# Substitutions in a nanobody modelled against Terrisporobacter coenzyme PQQ synthesis protein D

The starting design is a 119-residue nanobody (VHH) that sits across a strand and a neighbouring helix of its target, coenzyme PQQ synthesis protein D from Terrisporobacter.

Target sequence: MKIKKEFCMRNICGENTLVPIGETASSFKGIIKVNHIGSFIWNSLESAKNEDEIVSMVMDKYSLDLREARSDVDGFIKYLKNVNII

Starting binder sequence: QVQLQESGGGLVQAGGSLRLSCAASGFTSDTYNEGWYRQAPGKEREFVAWIVRFILTAYADSVKGRFTISRDNAKNTVYLQMNSLKPEDTAVYYCARLVTRGDDSRYYWGQGTQVTVSS

Here is the predicted structure of the unmutated complex.
Amino acid sequence: MKIKKEFCMRNICGENTLVPIGETASSFKGIIKVNHIGSFIWNSLESAKNEDEIVSMVMDKYSLDLREARSDVDGFIKYLKNVNII
Amino acid sequence: QVQLQESGGGLVQAGGSLRLSCAASGFTSDTYNEGWYRQAPGKEREFVAWIVRFILTAYADSVKGRFTISRDNAKNTVYLQMNSLKPEDTAVYYCARLVTRGDDSRYYWGQGTQVTVSS
Repeated sequence: MKIKKEFCMRNICGENTLVPIGETASSFKGIIKVNHIGSFIWNSLESAKNEDEIVSMVMDKYSLDLREARSDVDGFIKYLKNVNII
Repeated sequence: QVQLQESGGGLVQAGGSLRLSCAASGFTSDTYNEGWYRQAPGKEREFVAWIVRFILTAYADSVKGRFTISRDNAKNTVYLQMNSLKPEDTAVYYCARLVTRGDDSRYYWGQGTQVTVSS
């Protein structure tokens, strides 16, 4: 998947925040906070073949079962699509 | 069979606080991709806040730093804590839940709760 808007990841007060940069800083009206699993999903978006591969990687890395990993990945991706980040 | 029920709306003076609740029932999934939207008279429904389990929270720029979304899993209830309320926050607030099954996803909406912020 391709990220359409530029962000950088910053740890602010113990939470990871996707901070809009470049053109995104003027066009994106919101704030997104993620934990370590959310950060991993974010960093996997452009390198993974598809959503299923991201689910498999999340399962392996965090010892989540398929149901948990699918829910996290699907929810994360659906949100990003709804706000036109991907 | 499935239901989202908002509560906690009302009339409050500017600078005040409210906590909205959205109780979910009848859903067969324990996944929780939920959030809040709002609609002021004559305007389109707009995004307020969203939560994906414990991995992501997101807020509209207009409410960041003032509103906090949270969830009580035991009660299957999502909350919106609204602080430092402004007249511009006046709207009907709707909770929403996204249910994904395979490649299909569907939004479910509550009936809405009125929030009115007077100056």

Numbering is sequential along each chain and follows no antibody scheme. All structures and binding outcomes described here are computed, not measured.

Binder residues I55, T57 and Y59 in CDR2, with framework D61, pair backbone to backbone with target N35, K33, I31 and K29, respectively. Binder L56 and A58 rest against target I32 and Y79. Along the helix, binder D30 and R53 form salt bridges with target R67 and D72, while CDR3 reaches target D74, K78 and N82. Each variant is built on and compared with the baseline, the best design so far.

## Y to T at position 107

The predicted effect of Y to T at position 107 is essentially null. The shorter CDR3 side chain gives up a hydrogen bond to target N82, which suggests that this bond contributes little. The baseline keeps Y107.

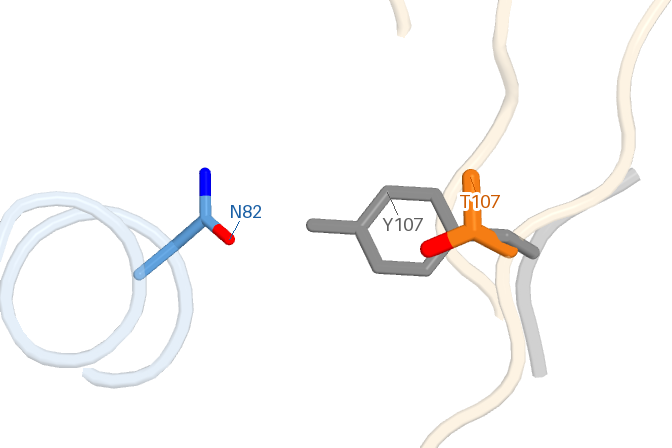
Y to T at position 107 beside target N82, with the old side chain gray, the new one orange and the target blue. In every panel, a dashed line is a polar contact in that particular model; the text goes by what most predictions agree on, which may be fewer bonds.

## A to Y at position 58

A to Y at position 58 is a predicted loser for binding, by a wide margin. The CDR2 alanine fits against target I32 and Y79, whereas the variant has no reliably modelled placement. The site probably lacks room for a ring, and A58 stays.

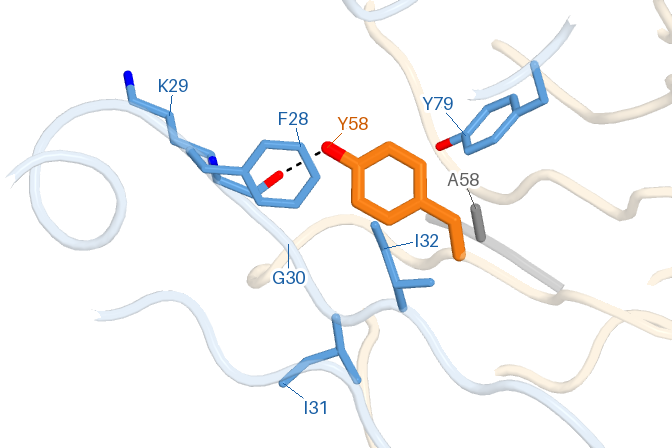
A to Y at position 58, with target F28, K29, G30, I31, I32 and Y79.

## N to S at position 33

The variant with N to S at position 33 gains predicted affinity and becomes the baseline. In CDR1, asparagine only grazes target S71 and G75, and serine makes no persistent contact. Nearby, binder V52 gains contact with target Y79 and binder R53 with target S71, although some packing elsewhere is lost. The smaller residue may let its neighbours settle against the helix.

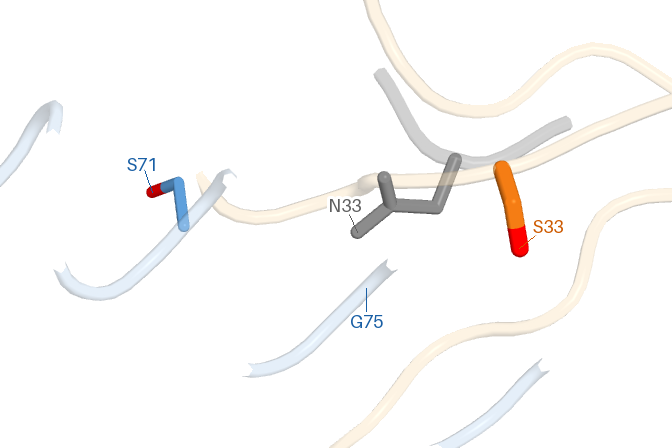
N to S at position 33, with target S71 and G75.

## R to P at position 106

With R to P at position 106, predicted target engagement improves, and the substitution is carried forward. Neither residue holds a contact with the target, but binder L98 and T100 in the same loop now lie against target K78 and D74. Proline may act indirectly by restricting the shape of CDR3.

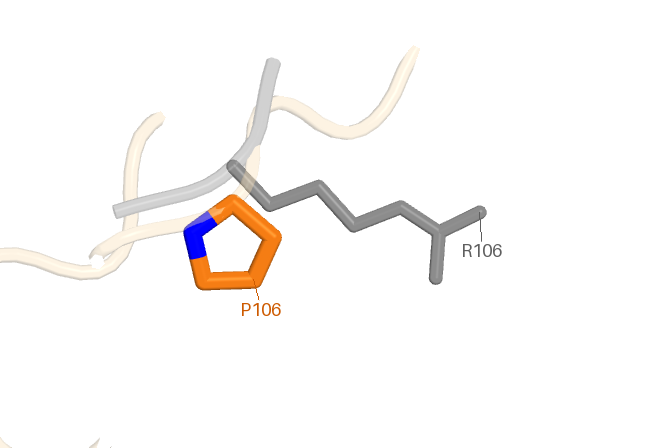
R to P at position 106, with no target residue close enough to draw.

## S to D at position 29, Y to P at 32, F to D at 54 and S to I at 105

Together, these four substitutions have a favorable predicted effect on binding, and all enter the baseline. Binder D29 forms a salt bridge with target K78, where serine had no stable contact. Binder I105 trades serine's hydrogen bond to K78 for packing against target K78 and K81, whose long hydrocarbon stems suit a nonpolar partner.

Binder P32 brushes target S71 and G75, which tyrosine did not steadily reach, and position 54 keeps its backbone hydrogen bond to target N35. Binder T31 also gains hydrogen bonds to K78. Fuller engagement of this lysine is a plausible explanation, but the variant isolates no single substitution.

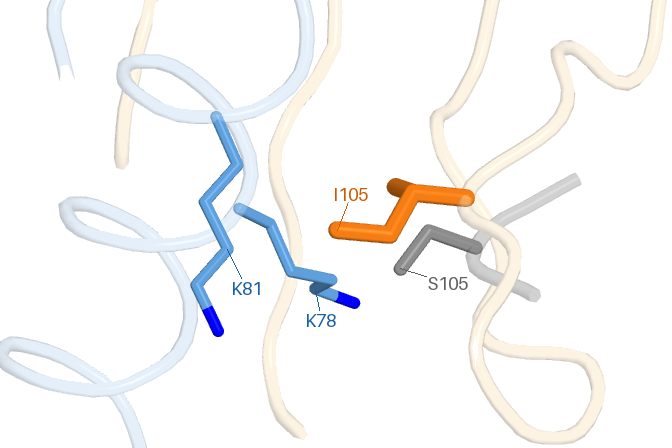
S to I at position 105 beside target K78 and K81, with the old binder laid onto the new pose.

## S to V at position 33, V to K at 52, L to A at 98 and I to D at 105

This combination is predicted to lose heavily and is not kept. Binder V33 lacks the hydrogen bond that S33 now makes to the backbone of target G75. Binder K52 hydrogen-bonds to target S71 but gives up valine's contact with target F76. In CDR3, A98 loses target N82, and D105 retains only a glancing contact with target K78. Reduced nonpolar packing may contribute, though the four effects cannot be separated.

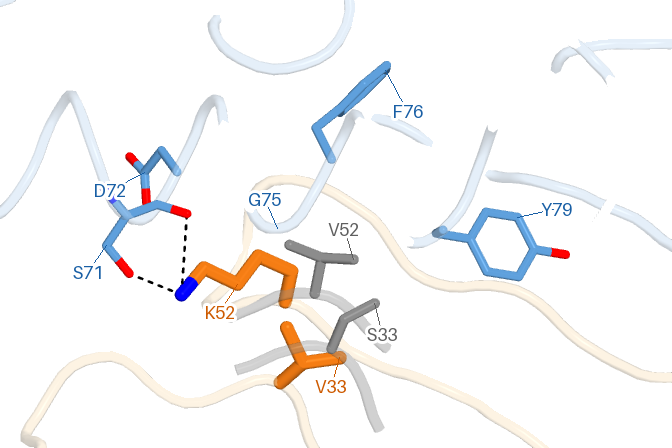
V to K at position 52 and S to V at position 33, with target S71, D72, G75, F76 and Y79.

## R to D at position 53

Modelled against the target, R to D at position 53 shows a loss in affinity. Arginine lies along target S71 and D72 and forms a salt bridge with the latter. Aspartate instead puts a negative charge beside D72, probably turning attraction into repulsion. The baseline retains R53.

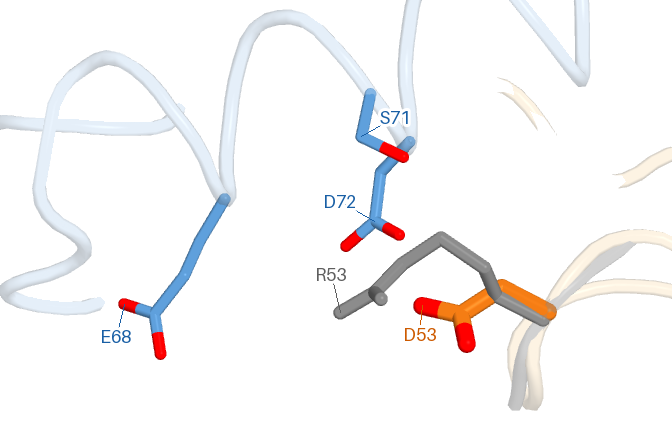
R to D at position 53, with target E68, S71 and D72.

## A to E at position 58

Predicted engagement falls far below the baseline with A to E at position 58, so alanine remains. Glutamate keeps the contact with target I32, reaches target F28 and hydrogen-bonds to target Y79, while binder S33 loses its hold on target G75. The new contacts apparently do not repay the cost of fitting a larger, charged group into a mostly nonpolar site.

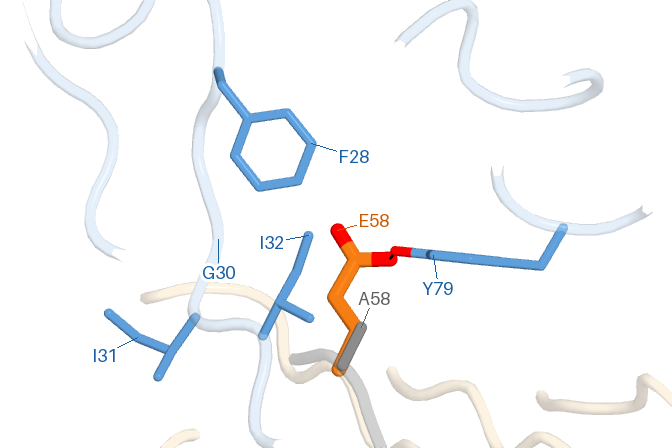
A to E at position 58, with target F28, G30, I31, I32 and Y79.

## T to D at position 31, S to Q at 33, I to D at 55 and I to S at 105

The computed effect of this set is strongly unfavorable, and it is discarded. In the baseline, binder T31, S33 and I105 line the helix, and I55 nestles among target N35, I37, G38, D72 and F76. The variant cannot be placed with confidence, so its contacts are unknown. Aspartate seems poorly suited to the partly nonpolar, partly acidic surroundings of position 55, but any of the four substitutions may contribute.

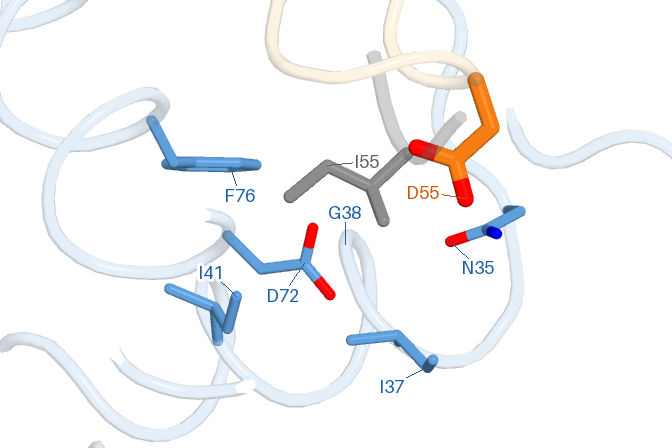
I to D at position 55 among target N35, I37, G38, I41, D72 and F76, with the variant laid onto the earlier design's pose.

## R to E at position 101

R to E at position 101 is about neutral for predicted binding. Neither side chain makes a lasting target contact, which probably explains why this CDR3 position tolerates a charge reversal. The baseline is unchanged.

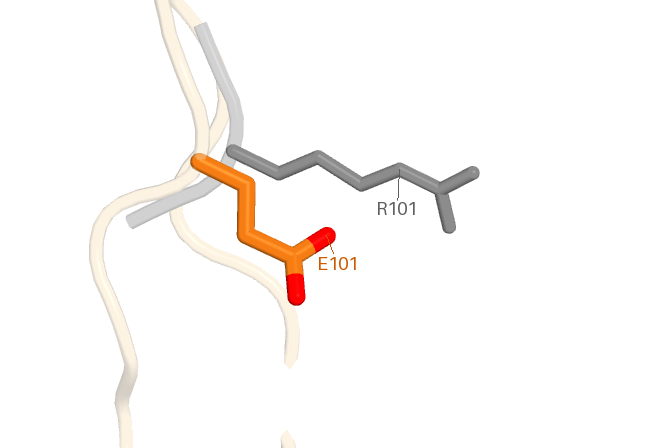
R to E at position 101, with no target residue near enough to show.

## A to G at position 58

The variant with A to G at position 58 shows a large loss in predicted affinity and is dropped. Alanine's methyl group rests on target I32, whereas glycine only skims target I31 and I32 and may loosen the paired backbone. The salt bridge from binder D29 to target K78 also disappears. Given the tyrosine and glutamate results, the site appears closely matched to a methyl group.

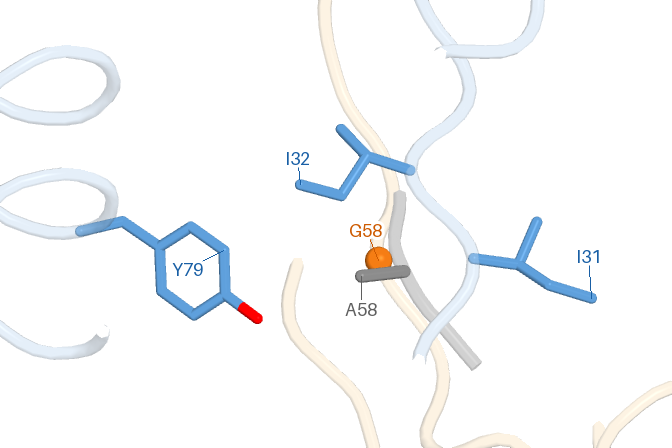
A to G at position 58, with target I31, I32 and Y79.

## Y to M at position 107

With Y to M at position 107, modelled engagement is comparable to the baseline, which keeps tyrosine. A hydrogen bond and packing with target N82 give way to a marginal contact. As with threonine, the result suggests that the interface depends little on this side chain.

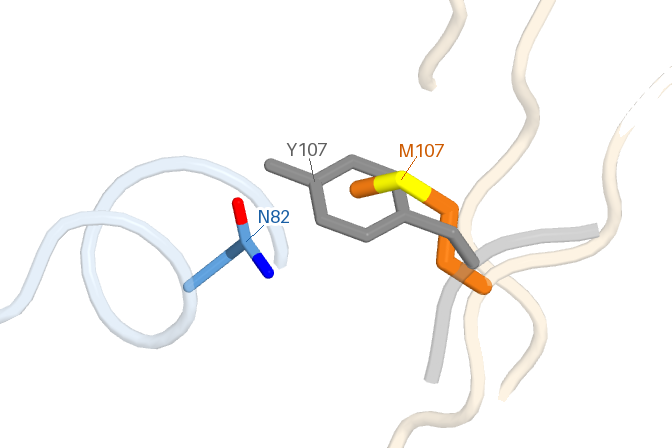
Y to M at position 107, with target N82.

## I to S at position 105

I to S at position 105 has an unfavorable predicted effect on binding, and I105 stays. Isoleucine lies against target K78 and K81, while serine keeps no consistent contact. The salt bridge from binder D30 to target R67 is lost too. This reversal isolates one of the four substitutions adopted together and supports a role for nonpolar packing on the lysine stems.

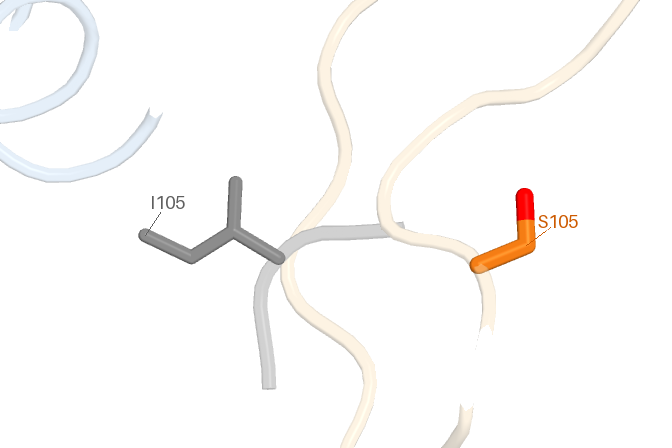
I to S at position 105, with the old binder laid onto the new pose and no target residue close enough to draw.

## V to Y at position 52

V to Y at position 52 loses by a wide margin in predicted binding and is not adopted. Valine sits on target G75 and F76. Tyrosine keeps G75 and adds contacts with target S71 and D72, including a hydrogen bond to the S71 backbone, but loses F76. Binder D29, D30 and T31 each lose a helix contact, suggesting that the bulky ring displaces CDR1.

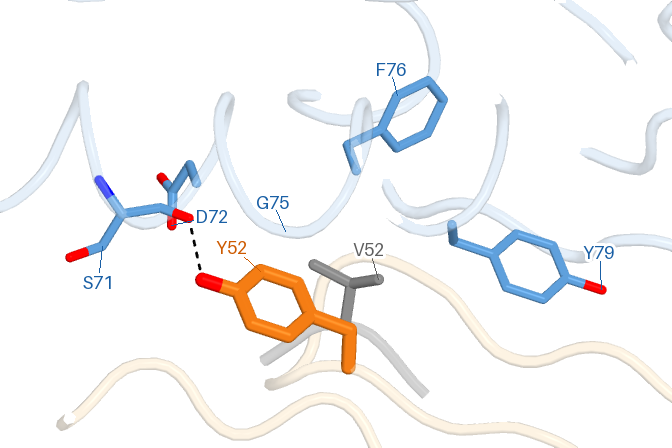
V to Y at position 52, with target S71, D72, G75, F76 and Y79.

## T to F at position 57

The variant with T to F at position 57 shows essentially no change in computed affinity, so T57 remains. Both residues make the same main-chain hydrogen bond with target K33. Because that bond needs no particular side chain, it plausibly accounts for the tolerance.

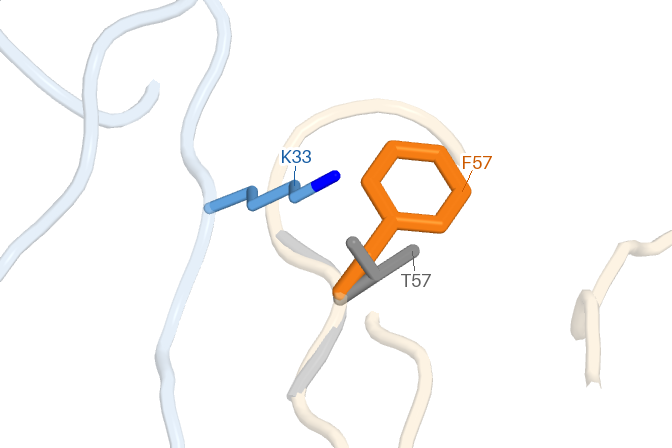
T to F at position 57, with target K33.

## S to Q at position 33, A to Y at 58, L to H at 98 and Y to L at 107

These substitutions sharply reduce predicted engagement, and none is kept. Binder Y58 extends beyond alanine's contact with target I32 to reach target residues 28 to 31. On the helix side, binder Q33 loses serine's hydrogen bond to target G75, H98 loses target K78 and N82, and L107 also loses N82. The outcome agrees with that of Y58 alone, although the other substitutions may add to it.

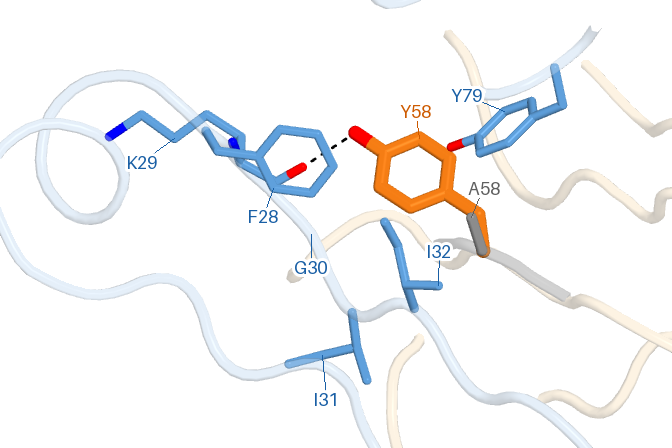
A to Y at position 58, with target F28, K29, G30, I31, I32 and Y79.

## S to Q at position 33, W to F at 50, V to S at 52 and T to D at 57

The predicted effect of this group is strongly unfavorable, and the baseline stands. Binder F50 preserves the contact with target Y79, and D57 still pairs with target K33, adding some packing. However, binder Q33 loses the hydrogen bond to target G75, and S52 scarcely reaches target G75 and F76. A poorer fit around G75 is a possible cause, though no substitution is tested alone.

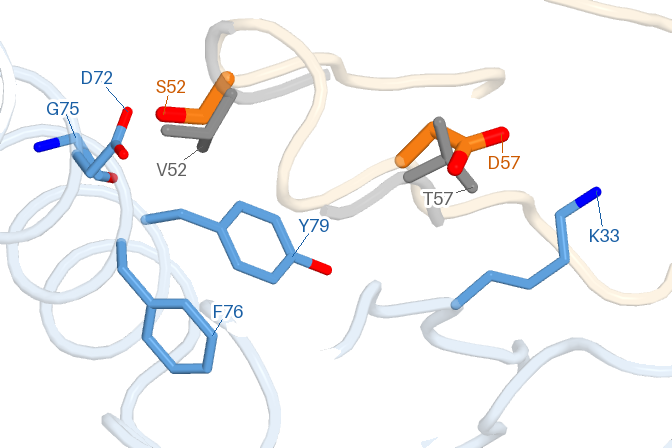
T to D at position 57 and V to S at position 52, with target K33, D72, G75, F76 and Y79.

## The final design and what the target favors

The best design overall combines N to S at position 33, R to P at 106, S to D at 29, Y to P at 32, F to D at 54 and S to I at 105. Its predicted binding is far better than that of the starting design, and its interface is modelled with confidence.

Final binder sequence: QVQLQESGGGLVQAGGSLRLSCAASGFTDDTPSEGWYRQAPGKEREFVAWIVRDILTAYADSVKGRFTISRDNAKNTVYLQMNSLKPEDTAVYYCARLVTRGDDIPYYWGQGTQVTVSS

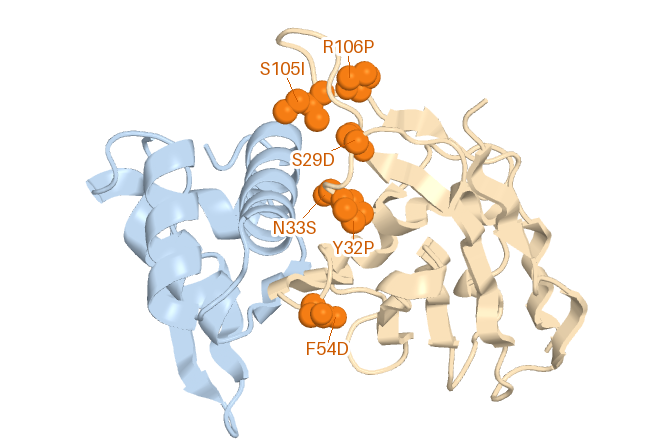
The whole final complex, with the target pale blue, the binder pale orange and side chains that differ from the start as orange spheres.

The predictions favor a binder that pairs its CDR2 backbone with the target strand and covers the adjacent nonpolar surface, including target I32, I37, F76 and Y79, with W50, I55 and L56. Close fit appears to matter more than added contacts. Binder position 58 favors alanine against target I32, while compact valine at 52 and small serine at 33 suit the helix around target G75.

Along that helix, the favored design has complementary charges: binder R53 opposite target D72, and binder D29 and D30 opposite target K78 and R67, although neither aspartate is tested alone. Binder T31 hydrogen-bonds to K78, and nonpolar L98 and I105 pack against it. Proline at binder position 106 seems to help indirectly, and positions 57, 101 and 107 tolerate the single substitutions tried.

The predictions argue against enlarging or removing the binder's methyl group at 58, placing a bulky ring at 52, putting an acid at 53 or replacing isoleucine with a small polar residue at 105.